# Nanobody recognition of a sigma-70 region 4 protein

The target is an RNA polymerase sigma-70 region 4 domain-containing protein from Eubacterium, and the sequence may represent just one domain.

Target sequence: MDTKKMFEEYWNNKAKIVLCENLIENRKMDMLPSMTQTLSHAPKGKGNESGVERSVIDRMEDDLIISYTNTMEKAKASITAVDKLLKVLNPKARGIVEERYIEKGTVEEIAEKFDLSVSTVNRTIKNTFETLDRISQYIV

Starting nanobody: QVQLQESGGGLVQAGGSLRLSCAVSGISFRIYLMYWYRQAPGKQRELVAIIISPDLTIYADSAKGRFTISRDNTKNTVYLQMDNLKPEDTAVYYCNALKRYGNYWGQGTQVTVSS

Predicted starting complex, target first:
């Protein structure tokens, strides 16, 4: 598993959740005017076409809403996995990785904050992800 | 303690432009994900734009091609440049800042686009 990539995508996955929530709401609103208009234009009684179309849509759930929901759930799972992986790190490694990938600090800022050399920060990050890559299947 | 303050709203003629600002203040603050919502009277809140980084922005269909979200990390401020404004853009515009453990909202700024 590429745990470094999971950390790099943390904020992208948070943005996907915001976007997917909005797309779901917009799709629901679009279906409301269409559903209202269809009901208004179903003058052929319980119209074979109108009734069947409504029944199919109701039973199958909207394909776009399903797709957006699945994307959102995958993004949530990835965020949860990052949080779980952070919890198994010792406090120093966790702090460095959090600052680099979650707080988006530069290596130079992290080195100053933790009173370490840039070389030590980079080595700590590398070793941390090598360890996480080996053990992630038992945690995630 | 973390505060978001929107500004730059006002009255503008259709076809005009406005630039909204969202200044974030508080103790030791970093902005990672910022976005704008808007809400017109009697309507549900609607996403306008998301910014994750200077190179990664996402726009709602209603905003594409007319609105530009940007940020100035030295000022902890996010901007929404709104061009070719239409009456249907009339709404209160809210900014939102998402941190790892917090979601912060501004008070909103009124944008009114007249015909």
């Amino acid at each position: 598993m590429d745990t470094k990539k999971m950390f790099e995508e943390y904020w992208n996955n948070k943005a996907k959740i915001v976007l997917c929530e909005n797309l779901i709401e917009n799709r629901k609103m679009d279906m409301l005017p269409s559903m209202t208009q269809t009901l208004s234009h179903a003058p052929k009684g319980k119209g074979n076409e109108s009734g069947v179309e409504r029944s199919v849509i109701d039973r199958m759930e909207d394909d776009l809403i399903i797709s957006y929901t699945n994307t959102m759930e995958k993004a949530k799972a990835s965020i949860t996995a990052v949080d779980k992986l952070l919890k198994v790190l010792n406090p120093k490694a966790r702090g460095i990785v959090e600052e680099r990938y979650i707080e988006k600090g530069t290596v130079e800022e992290i080195a100053e904050k933790f009173d370490l050399s840039v070389s030590t920060v980079n080595r700590t990050i590398k070793n941390t992800f090598e360890t996480l890559d080996r053990i992630s299947q038992y945690i995630v | 303690q973390v505060q978001l303050q929107e500004s730059g709203g006002g009255l503008v003629q259709a076809g005009g432009s406005l630039r909204l600002s969202c200044a974030v203040s508080g103790i030791s603050f970093r902005i990672y994900l910022m976005y704008w919502y808007r809400q017109a009277p009697g309507k549900q809140r609607e996403l306008v734009a998301i910014i994750i980084s200077p190179d990664l922005t996402i726009y709602a269909d209603s905003a594409k091609g007319r609105f530009t979200i940007s940020r100035d990390n030295t000022k902890n401020t996010v901007y929404l440049q709104m061009d070719n404004l239409k009456p249907e853009d009339t709404a209160v515009y809210y900014c939102n800042a998402l941190k790892r453990y917090g979601n912060y909202w501004g008070q909103g700024t009124q944008v009114t686009v007249s015909s």

The site is mostly helical. One stretch of the target presents W11, N12, K14, A15, V18 and L19, a largely nonpolar surface with a basic residue in its midst. Nearby lie its acidic D83, E98, E99 and E103, and the loop residue K104. Numbering is sequential along each chain and follows no antibody scheme.

Every structure and outcome here is computed, and none is measured. Each variant is built on and compared with the incumbent, the best design so far.

(1) I52L, L56S and I58T, all in CDR2, are favored by the calculation. Binder I52 lies against target N12 and A15, whereas L52 meets N12 and W11. S56 gives up a marginal contact with target N12, and T58 only grazes target L19, where isoleucine packed. Leucine's reach to the tryptophan ring may help, though no substitution is tested alone. All three are carried forward.

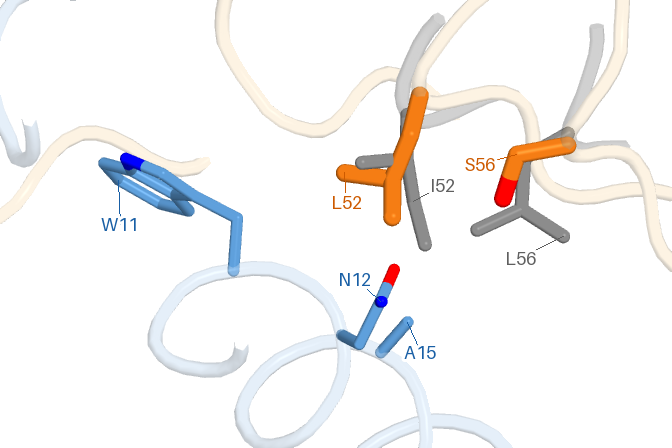
I52L and L56S near target W11, N12 and A15, with old side chains gray, new ones orange and target residues blue. Throughout, dashed lines are the polar contacts of just the one model drawn; the text goes by what most predictions agree on, which may be fewer bonds.

(2) Y35S, L52F and L98A are strongly disfavored. In the incumbent, these binder positions cover target V18, W11 and N12, and K14, respectively. The variant yields no reliable binding geometry. Shrinking two side chains while enlarging a third may spoil the fit, but their shares cannot be separated.

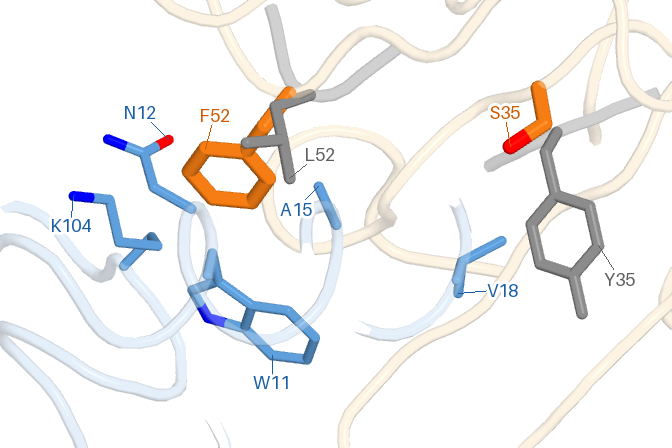
L52F and Y35S with target W11, N12, A15 and V18.

(3) The calculation heavily disfavors Y35D, L98Y and K99R, and cannot place the nanobody with confidence. Aspartate puts a charge where CDR1 covered target V18, and tyrosine adds bulk where CDR3 met target K14. Either could be costly; binder K99 had only brushed target W11.

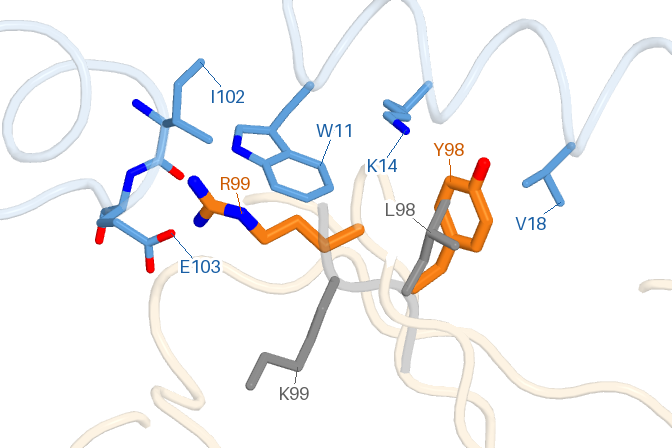
L98Y and K99R laid onto the earlier design's pose, near target W11, K14 and E103.

(4) R30I, D55G and L98E together are disfavored by a wide margin. No dependable pose emerges. Isoleucine cannot make the salt bridges that binder R30 forms with target E99 and E109, which is one possible cause. Binder D55 had no lasting contact, and L98 rested against target K14.

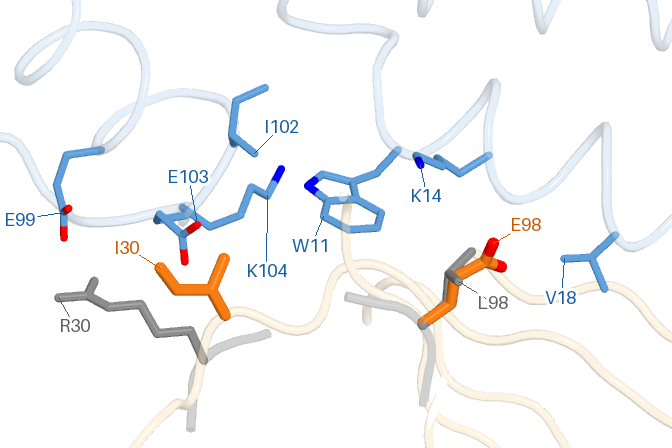
R30I and L98E laid onto the earlier design's pose, near target K14, E99 and E103.

(5) With L33G, T58S and L98G, the design is strongly disfavored. Binder L33 in CDR1 spans target W11, K14 and A15, and L98 also meets K14, while T58 is peripheral. The glycines remove both leucine side chains and add backbone flexibility, which may explain why the model settles on no convincing complex.

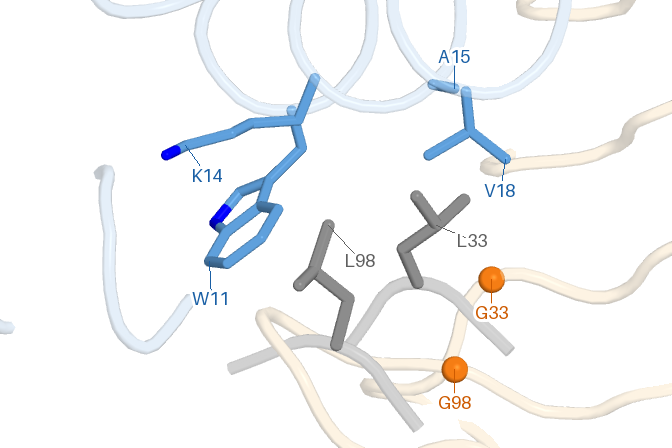
L33G and L98G with target W11, K14, A15 and V18.

(6) L33S, L52I and T58S are also sharply disfavored, and the binding mode is uncertain. Small, polar serine seems a poor replacement for the leucine against target W11 and A15. The binder also loses L52, its other leucine on W11, so the cause is not isolated.

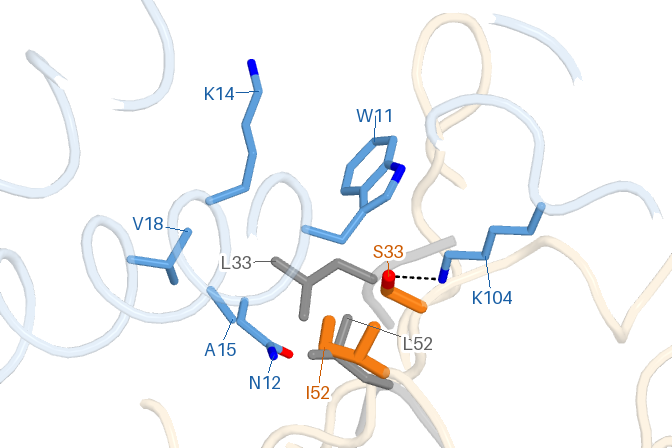
L52I and L33S with target W11, N12, K14 and A15.

(7) F29R alone is favored by the calculation. The CDR1 phenylalanine has no persistent target contact, but arginine forms salt bridges with target E99 and E109 and lies along E103. Elsewhere, binder Q44 gains a hydrogen bond to target E25, and binder Y32 loses one to target E103. A long, positive side chain appears to suit this acidic patch. R29 joins the incumbent.

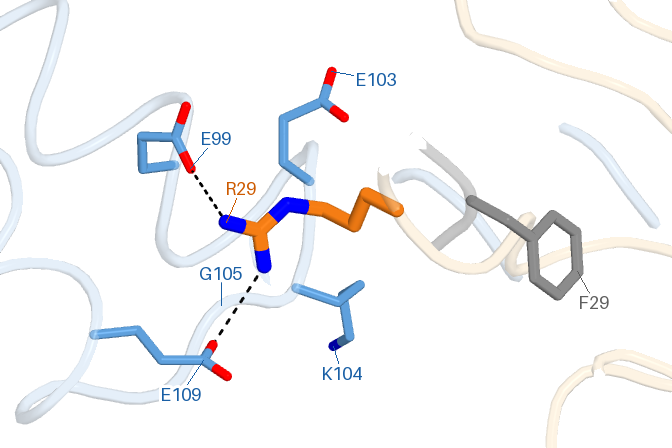
F29R with target E99, E103 and E109.

(8) The calculation favors L98E with K99R in CDR3. Glutamate keeps leucine's packing on target K14 and adds a salt bridge to it, while giving up target W11. Binder R99 makes only glancing contacts, and R100 now reaches target Y10. The binder loses hydrogen bonds from Q44 and the L47 backbone, along with I50's contact with target V18. The new charge pair is the likeliest benefit, although it is not isolated and L98E did not rescue variant 4. Both substitutions are kept.

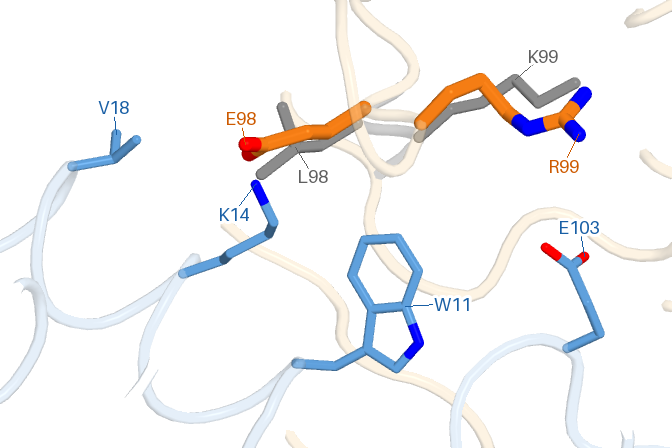
L98E and K99R with target W11, K14 and E103.

(9) Y35A, I50L and L52G are disfavored. Binder A35 no longer reaches target V18, and G52 leaves target W11 and N12. L50 extends the contact at its position from target L19 to A15 and V18, but this apparently cannot offset the two truncations.

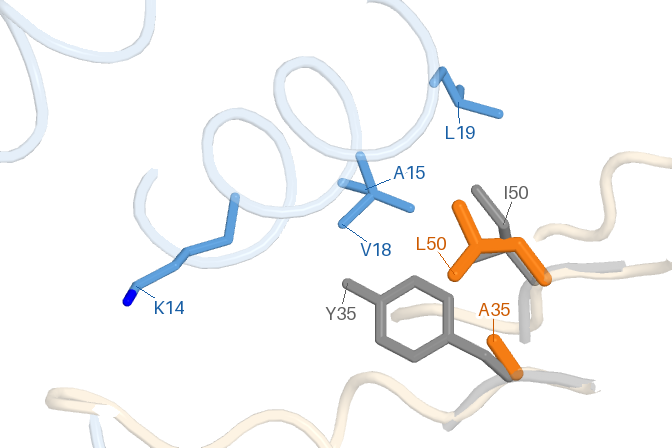
I50L and Y35A with target A15, V18 and L19.

(10) The CDR1 pair Y32Q and L33M is disfavored by the calculation. Glutamine touches target W11 and K104 but lacks the tyrosine's hydrogen bond to the K104 backbone. Methionine keeps leucine's partners, yet binder E98 no longer packs on target K14, nor binder I50 on target L19. Either the missing bond or the shifted packing could be responsible.

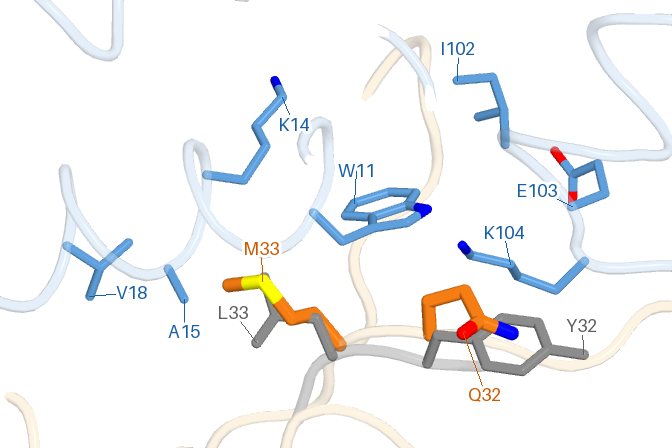
L33M and Y32Q with target W11, K14, A15 and K104.

(11) L52Y by itself is strongly disfavored. Tyrosine lies on target N12 and A15 and loses W11. In CDR3, E98's packing on target K14 and R100's backbone hydrogen bond to that lysine both disappear, although R99 gains a salt bridge with target E103. The larger ring seems to disturb the fit well beyond CDR2.

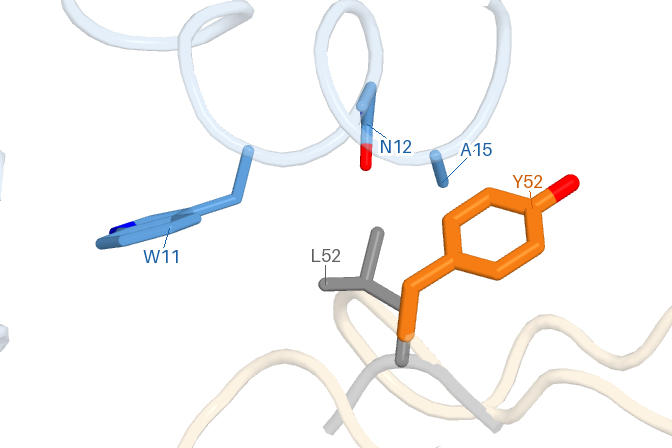
L52Y with target W11, N12 and A15.

(12) For L33Y, L52I and T58I, the calculation is markedly unfavorable. Binder Y33 keeps target W11 but loses K14 and A15, and I52 trades target W11 and N12 for A15. Position 58 meets target L19 as either residue. Weaker coverage of the helix is a plausible cause.

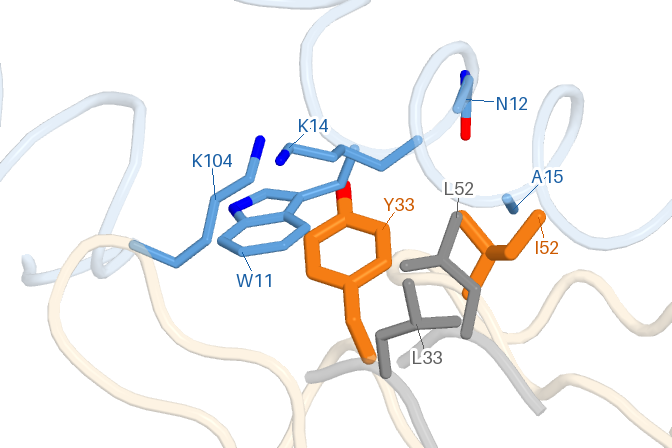
L33Y and L52I with target W11, N12, K14 and A15.

(13) Y32P, L33Y and E98L are heavily disfavored. Proline cannot supply the hydrogen bond to the target K104 backbone. Binder Y33 loses target K14, and L98 touches that lysine without pairing with its charge. Binder I50 and T58 also leave target L19, so both polar and nonpolar contacts suffer.

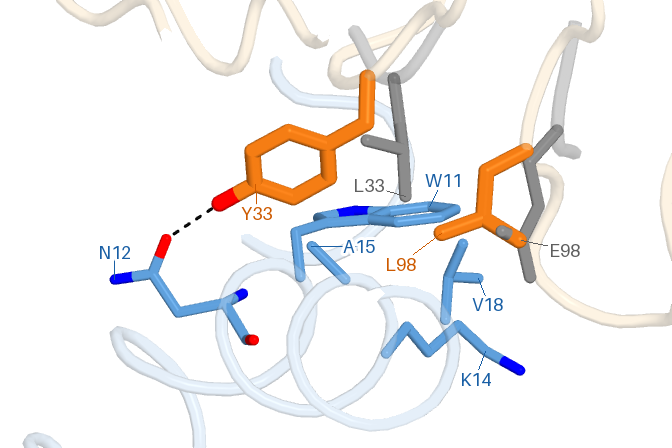
L33Y and E98L with target W11, K14 and A15.

(14) The calculation disfavors L33Y with T58I. Tyrosine touches target W11 and K104 in place of W11, K14 and A15, while I58 keeps target L19. Binder L52 slips from target W11 to A15, and binder I50 leaves target L19, suggesting that the bulkier residue at 33 displaces its neighbors.

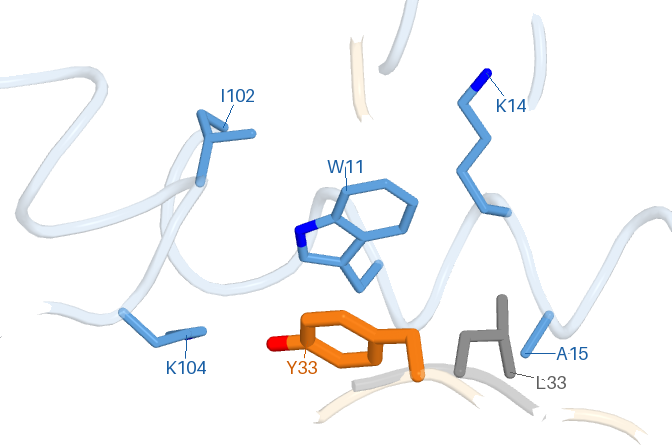
L33Y with target W11, K14, A15 and K104.

(15) L33Y, L52I and E98L are disfavored by a large margin, with no trustworthy pose to inspect. The substitutions replace two leucines that meet target W11 and remove the charge that pairs with target K14. Their individual effects are unresolved.

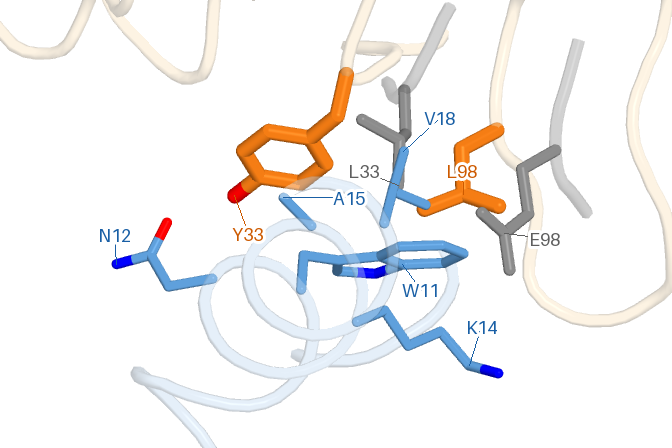
L33Y and E98L with target W11, N12, K14 and A15.

(16) L33Y alone is strongly disfavored by the calculation. Tyrosine gains hydrogen bonds to target W11 and the I102 backbone, but abandons K14 and A15. Binder L52 loses target W11, binder I50 loses target L19, and binder R100 loses target Y10. The new bonds apparently do not repay the lost packing. The contacts do not explain why the penalty is milder when T58I is also present.

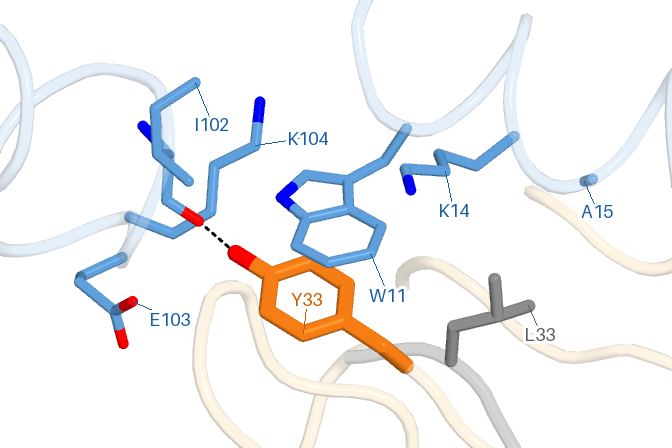
L33Y with target W11, K14, A15 and I102.

The best design overall is variant 8, which carries F29R, I52L, L56S, I58T, L98E and K99R. The calculation favors it greatly over the start, and its interface is predicted with confidence.

Final sequence: QVQLQESGGGLVQAGGSLRLSCAVSGISRRIYLMYWYRQAPGKQRELVAIILSPDSTTYADSAKGRFTISRDNTKNTVYLQMDNLKPEDTAVYYCNAERRYGNYWGQGTQVTVSS

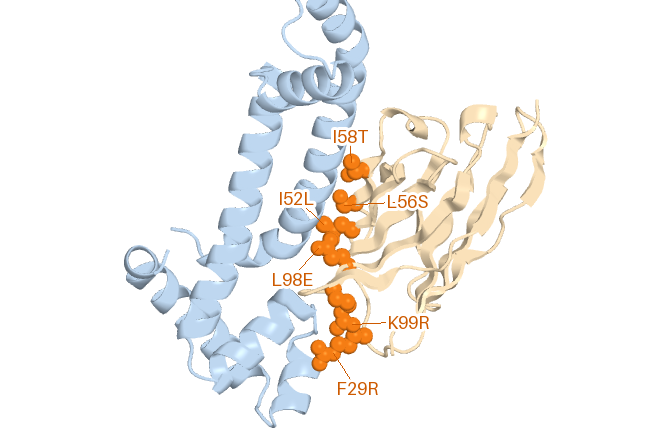
The whole final complex, with the target pale blue, the binder pale orange and side chains that differ from the start as orange spheres.

The predictions favor a binder that covers the target's helix with closely fitting nonpolar side chains. Leucine at 33 spans target W11, K14 and A15, and leucine at 52 meets target W11 and N12. Binder Y35 and L47 cover target V18, while I50 and T58 meet target L19. Binder Y32 adds a hydrogen bond to the target K104 backbone.

Around this core, the predictions favor complementary charge. Arginine at 29 pairs with target E99 and E103 in the final model, despite lying near target K113. Glutamate at 98 pairs with target K14. Binder R100, never varied, forms salt bridges with the target's D83 and E98.

The clearest substitutions to avoid are tyrosines at 33 and 52, each strongly disfavored on its own. Small residues at 33, 35 and 52, and loss of Y32 or R30, also appear unfavorable, though only combined substitutions support this. On this surface, the calculation does not reward added hydrogen bonds that come at the expense of helix packing.